Side-chain replacements in a minibinder against a bacterial DNA methyltransferase repair protein

The target was a bacterial methylated-DNA--[protein]-cysteine S-methyltransferase.

Target sequence: MDADTGTDTDTDTGTDTGTDAETDTGGRARFDTPLGQCGIAWSSKGLTRFDLPGHGEKRTEAARAGRPLEALGEEMQPSNAPAWVREAMELIRRHLGGNPQDLSVIPTDMDGISPFFRRVYEAARSIPAGETLSYAELAERAGSPKAFRAVGQAMAKNPLPVVVPCHRVLAAGGKLGGFSAPGGTTTKVRLLKLER

Starting binder: MDVMDEVYEFLEKIEERLERVGASKEIIRAVRKFKRYVKRQRGNKKLTKDDLINEYYDIKPDLDSYDSWSIHRKLSIRLERFMERAFRRLR

In silico complex, binder last:
């Protein structure tokens, strides 16, 4: 089958200049949490990015999946954010303060994220606070039980740490593995401890 | 036609387009690396979806641009759609 059919040319017909992202940029805000100042970004469909303290401060920081920085909305004061975003910030604040919440109720917008990464993130969101999975177990839940390397890439590129709970995914034998957010494995341990 | 033959031919078109638009050497090298892998897998009856997913996502960070408006980003999206169809044709 010829995979370069006219279907691909149809996707070029102006959607690049008038995407939903351009008309639906949402907003961004920074807000205080028990871990420090965090960042949150959203569209009308849900959260597009979450930053732990220290994210975005280094030029060498690896890019994350999803929308690029220039496609995120304008920054505003947290009090000016939509009600559902303010509710999400409150859930996150409580969670990070050691009062675990079900953050899977917070809507997310996965636009710009590949179908495989979406499956991995959805599987990760099924892990309750206080529980963990191995990378292999996560790969199995995502429908690709042997794709461990690709699952690792998805975790490293997570645009919504905490909300997509990559800190709950551990290496073989219960070893921590990596954590791409600032603070590295120290932050990962901290998140796991406050979720007990 | 074998799925790997189709993937190889598509990657040739992507490489040519990337060269024409002046994509970075890193992006072009990543595509060439993946092409060589795919060429080696022609006729491999044991190749699985997960094998191909692992190799594709090894080079995908080099292919991804967070500038969703660039022409090479459009080519990366086109490749992603093609690869999703290819994954579905493997076990």
């Amino acid at each position: 089958m010829d995979a370069d059919t006219g279907t691909d040319t149809d996707t070029d017909t102006g959607t690049d200049t008038g995407t939903d992202a351009e008309t639906d940029t949402g907003g961004r805000a920074r807000f205080d949490t028990p871990l420090g100042q965090c960042g949150i970004a959203w569209s009308s469909k849900g959260l597009t990015r979450f930053d732990l303290p220290g994210h975005g401060e280094k030029r060498t920081e690896a890019a994350r999946a999803g929308r690029p920085l220039e496609a995120l909305g304008e920054e505003m004061q947290p009090s000016n954010a939509p009600a559902w975003v303010r509710e999400a910030m409150e859930l996150i604040r409580r969670h990070l303060g050691g009062n675990p919440q079900d953050l899977s109720v917070i809507p997310t917008d996965m636009d710009g994220i590949s179908p495989f990464f979406r499956r991995v993130y959805e599987a990760a969101r099924s892990i309750p606070a206080g529980e963990t999975l191995s990378y292999a177990e996560l790969a199995e839940r995502a429908g690709s039980p042997k794709a461990f390397r690709a699952v690792g890439q998805a975790m490293a590129k997570n645009p919504l740490p905490v909300v997509v709970p990559c800190h709950r995914v551990l290496a073989a034998g219960g070893k921590l593995g990596g954590f791409s957010a600032p603070g590295g494995t120290t932050t990962k341990v901290r998140l796991l401890k406050l979720e007990r | 036609m074998d799925v790997m033959d189709e993937v190889y031919e598509f990657l040739e078109k992507i490489e040519e387009r990337l060269e024409r638009v002046g994509a970075s050497k890193e992006i072009i090298r990543a595509v060439r690396k993946f092409k060589r892998y795919v060429k080696r897998q022609r006729g491999n009856k044991k190749l699985t979806k997960d094998d191909l997913i692992n190799e594709y996502y090894d080079i995908k960070p080099d292919l991804d641009s967070y500038d969703s408006w660039s022409i090479h980003r459009k080519l990366s999206i086109r490749l992603e759609r093609f690869m999703e169809r290819a994954f579905r044709r493997l076990r």

All structures and binding effects described here were computed, not measured.

The first step made E55N and Y57N in the binder's helix 3. Glu55 had formed a salt bridge with target Arg149, while Tyr57 hydrogen-bonded to target Ser114 and lay against Phe116, Phe117 and Ala150. For this variant, predicted binding deteriorated sharply. No reliable pose emerged, plausibly because asparagine cannot cover that hydrophobic patch, though the lost charge may also have mattered.

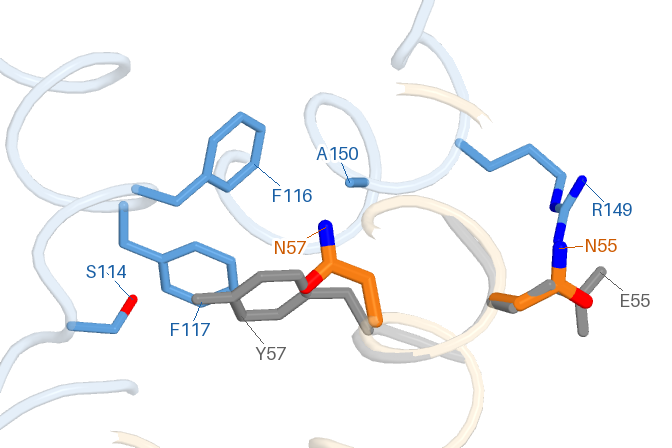
Y57N and E55N overlaid on the parent's pose near target Phe116, Phe117 and Arg149, with old side chains gray, new ones orange and target residues blue. These views use one predicted model apiece and draw its polar contacts as dashes; the text follows the consensus of the predictions, so the two can differ.

The binder was next altered by Y57P, S68A and E80L. Besides Tyr57's patch, this involved Glu80 in helix 5, which rested on target Ser114; Ser68 had no stable contact. The modelled grip loosened, and the binder docked differently. Pro57 held nothing, Ala68 grazed target Thr60 and Leu80 met target Gly112. Proline probably both vacated the patch and strained helix 3.

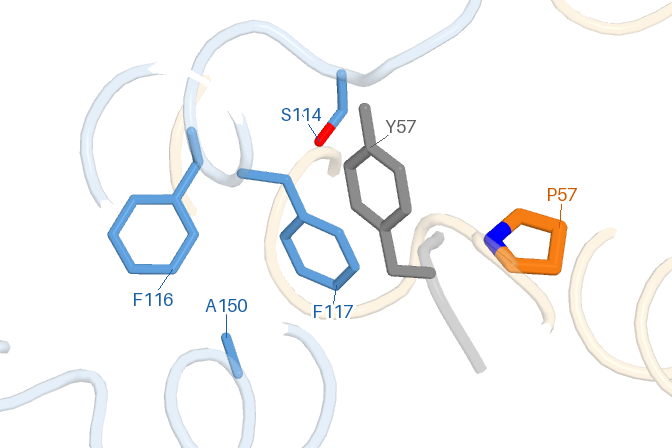
Y57P beside target Ser114, Phe116, Phe117 and Ala150.

Then came K13E, D58F and W69Y. Asp58 in helix 3 had paired with target Arg149, Trp69 brushed target Glu22, and Lys13 had no steady partner. The set seemed to hurt predicted binding. Phe58 only skimmed target Arg149 and Gln153, the other two made no lasting contact, and binder Lys49 and Asn54 each lost a hydrogen bond. A bulky ring may suit this polar edge poorly.

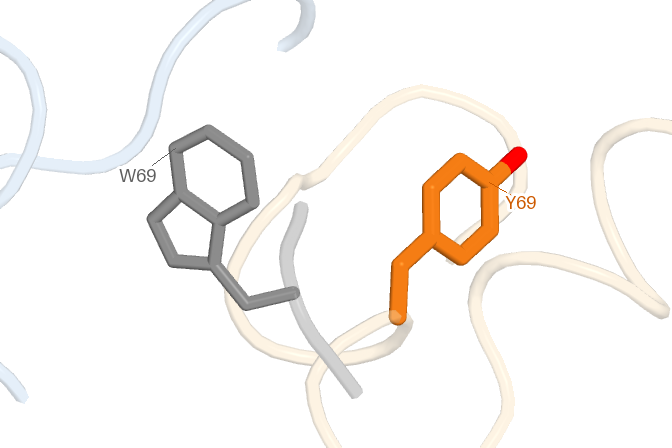
W69Y, with the old binder overlaid on the new pose and no target residue near enough to draw.

E55D and D58Q changed both acids that paired with target Arg149. Predicted binding stayed about the same, and the parent was retained. Asp55 lost contact and Gln58 merely brushed target Arg149 and Gln153, suggesting that these salt bridges were dispensable.

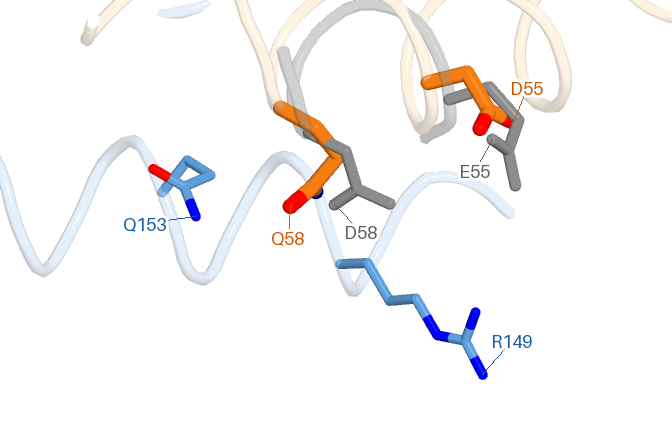
D58Q and E55D near target Arg149 and Gln153.

The next step combined D50L, E80D and F82L. Asp50 in helix 3 had nestled against target Ser144, Lys146 and Ala147, hydrogen-bonding to the Lys146 backbone. Glu80 touched target Ser114, and Phe82 had no regular contact. The computed grip weakened greatly, leaving no trustworthy pose. Leucine cannot accept that hydrogen bond, one possible cause among the three changes.

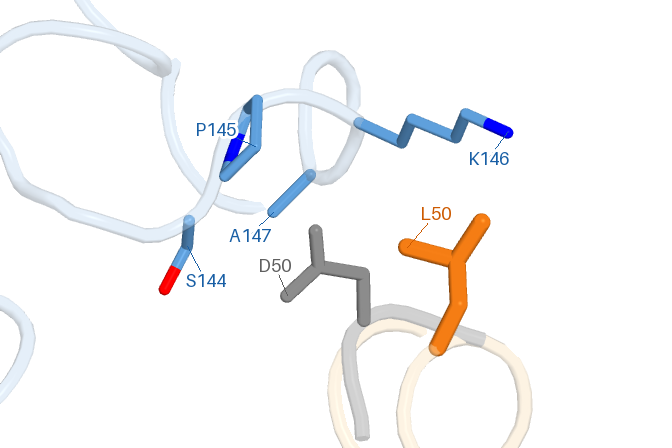
D50L at the target loop from Ser144 to Ala147.

K13P, D50E and Y66F changed that same loop-binding aspartate, along with noncontacting Lys13 and Tyr66, which grazed target Pro68. These appeared to hurt predicted binding badly. Glu50 still lay against the loop but lacked the hydrogen bond, and Pro13 and Phe66 had no stable partners. Aspartate's shorter reach may matter, although proline could also have disrupted helix 1.

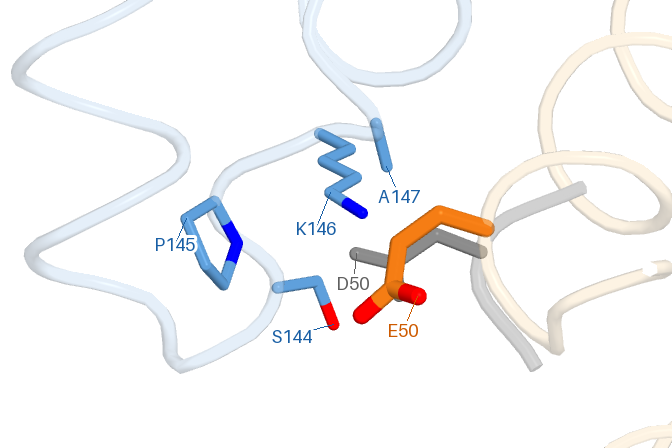
D50E beside target Ser144, Pro145, Lys146 and Ala147.

D58F, Y66D and W69Y removed an acid paired with target Arg149 and changed two helix 4 aromatics that lightly touched target Pro68 and Glu22. Binding probably deteriorated a great deal, by the prediction. Phe58 leaned on Arg149, while Asp66 and Tyr69 held nothing. Binder Asp50 gained a hydrogen bond, but Lys49 and Asn54 again lost theirs. The contacts did not single out a cause.

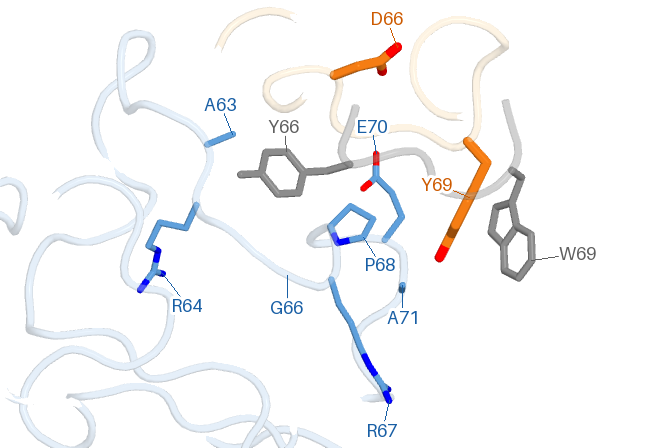
W69Y and Y66D near target Arg64, Gly66, Arg67 and Pro68.

Helix 5 was altered by E80M and E84R, where the glutamates had rested on target Ser114 and Pro115. The predicted grip became much looser. Both new side chains only grazed Pro115. Losing negative charge near target Arg119 may have contributed.

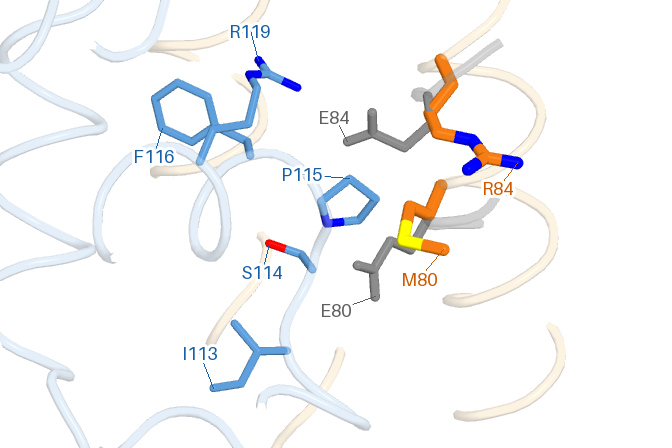
E84R and E80M near target Ser114, Pro115 and Arg119.

I14G and E55D followed. Ile14 in helix 1 had no steady target contact, and Glu55 paired with target Arg149. The pair seemed to help predicted binding, and this variant became the parent. Asp55 kept the salt bridge, Gly14 made no contact, and the pose shifted, taking binder Pro61 off target Lys157. These contacts did not explain the gain.

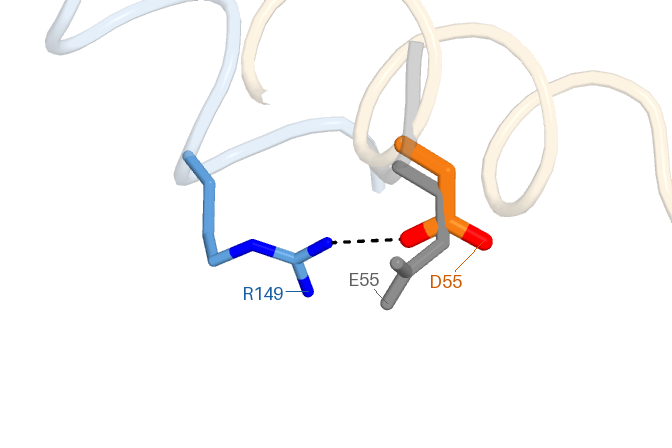
E55D beside target Arg149.

P61K, D64N and S65E changed the loop after helix 3, where only Ser65 touched the target, faintly, at Ala63. Predicted binding improved, and all three were carried forward. Lys61 brushed target Gln153 and Lys157, Asn64 and Glu65 had no firm partners, and binder Asp58 lost its salt bridge. Removing proline perhaps let the loop settle differently.

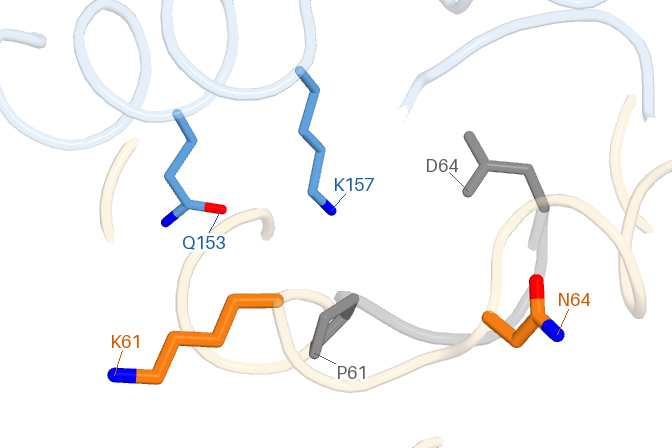
D64N and P61K near target Gln153 and Lys157, with the old binder overlaid on the new pose.

The binder was then altered by S68L in helix 4 and H72N in the following loop, neither position having a stable target contact. Its modelled grip tightened, giving a new parent. The new residues also stayed off the target, so the effect was presumably indirect. As the pose shifted, the backbones of binder Lys60 and Leu63 hydrogen-bonded to target Lys157, and Glu65 reached target Phe117. Binder Trp69 left target Pro68, and Arg73 lost its salt bridge to target Asp111.

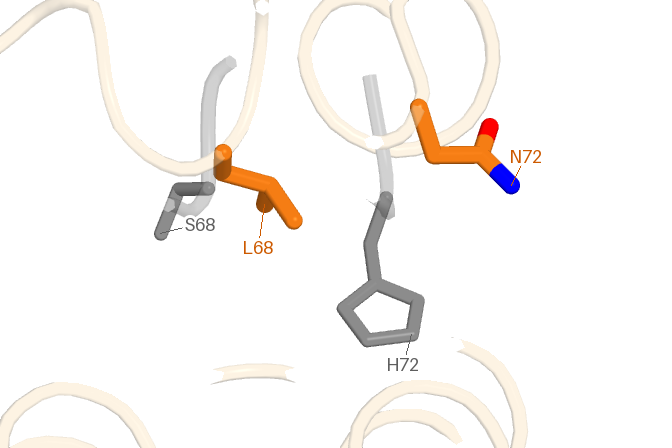
H72N and S68L, with no target residue near enough to draw.

Next were K13R, N64D and Y66E. In this parent, Lys13 paired with target Asp4, Asn64 hydrogen-bonded to the backbone of target Arg64 and Gly66, and Tyr66 lay against target Gly66, Arg67, Gly112 and Ile113. The set seemed very damaging to predicted binding. Arg13 kept its pairing and Asp64 formed a salt bridge with target Lys157, but the binder's backbone bonds to that lysine vanished. Glu66 only grazed target Glu61 and Glu70. The new charges likely rearranged the loop at the expense of aromatic packing.

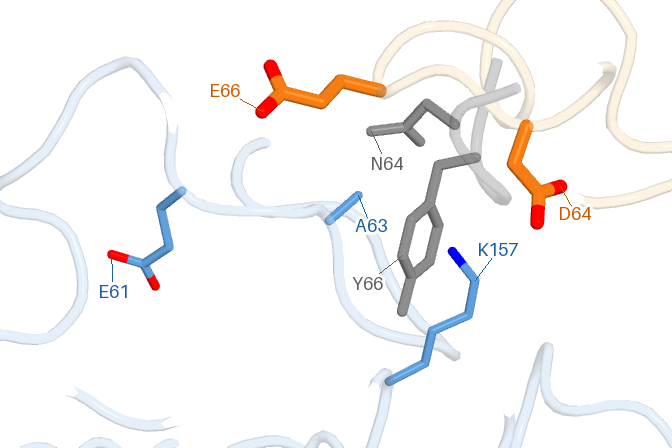
Y66E and N64D near target Glu61, Ala63 and Lys157, with the old binder overlaid on the new pose.

D50L and Y57K replaced the aspartate bonded to the target's Lys146 backbone and the tyrosine on its phenylalanine patch. For this variant, predicted binding fell steeply. No dependable pose was found. Putting a hydrophobe at a polar site and a charge at a hydrophobic one probably mismatched both.

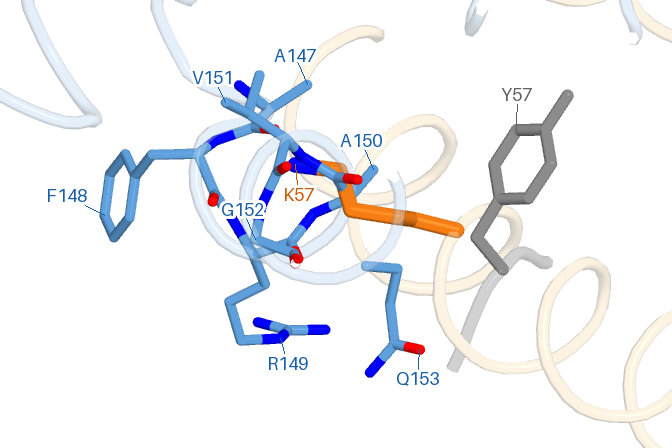
Y57K overlaid on the parent's pose near target Arg149, Ala150 and Gln153.

Another step made N54Y, Y57P and K74V. Asn54 in helix 3 had hydrogen-bonded to the backbone of target Lys146, Arg149 and Ala150, Tyr57 covered its patch, and Lys74 brushed target Thr11. The computed grip was greatly loosened, again without a credible pose. Tyrosine was probably too large for the asparagine's niche, and proline may have distorted the helix.

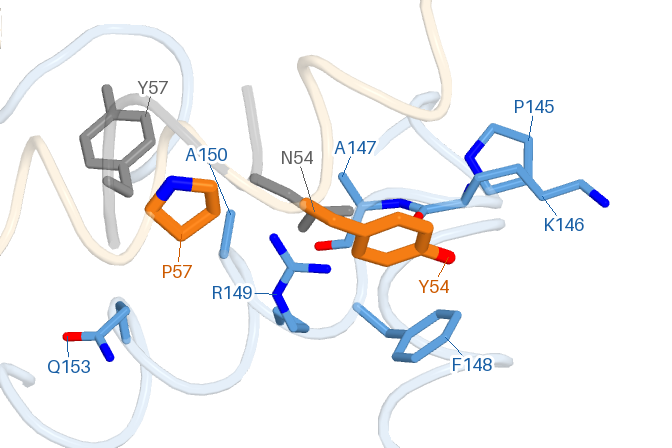
N54Y and Y57P overlaid on the parent's pose near target Lys146, Arg149 and Ala150.

F10L, I53V and K61E involved noncontacting Phe10 in helix 1, Ile53 in helix 3, which sat against target Phe116 and Ala147, and Lys61, whose backbone bonded to target Lys157. Together they seemed to harm predicted binding severely. Leu10 stayed off the target, Val53 kept its partners, and Glu61 kept its bond and met target Gln153. Binder Asp58 regained its salt bridge, but Lys60 lost its bond to target Lys157 and Tyr66 slipped off target Gly66 and Ile113. Subtle repacking may have displaced helix 4.

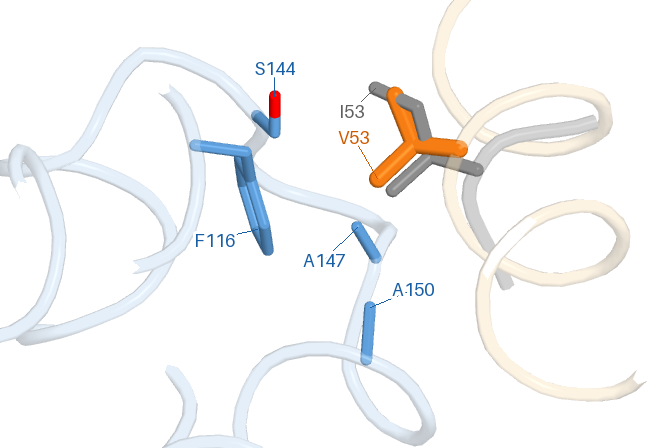
I53V beside target Phe116, Ser144, Ala147 and Ala150.

The best design carried I14G, E55D, P61K, D64N, S65E, S68L and H72N. It was predicted to bind far better than the start, with a confidently modelled interface.

Final binder: MDVMDEVYEFLEKGEERLERVGASKEIIRAVRKFKRYVKRQRGNKKLTKDDLINDYYDIKKDLNEYDLWSINRKLSIRLERFMERAFRRLR

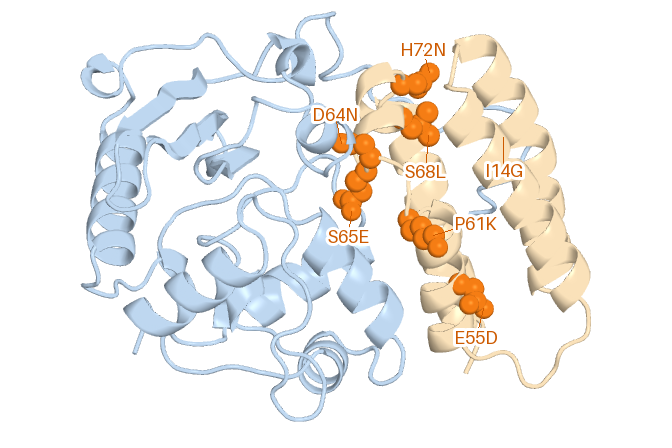
The final complex, with the target pale blue, the binder pale orange and the changed side chains as orange spheres.

The predictions favored a binder anchored by helix 3: Asp50 and Asn54 as short polar groups against the target backbone around Lys146 to Ala150, with hydrophobic Ile53 and aromatic Tyr57 at the Phe116 and Phe117 patch. They also favored a following loop that offered its backbone to target Lys157, aromatics at binder positions 66 and 69 near target Arg67 and Gly112, and glutamates at 80 and 84 beside target Ser114, Pro115 and Arg119. Salt bridges to target Arg149 looked less important, and those to target Asp4 and Asp8 deserve caution because that tail is probably flexible. Since replacements always came in groups, individual roles remain inferences, but the predictions argued against proline within helices, bulkier residues at 50, 54 or 58, an acid at 66, and loss of the ring at 57.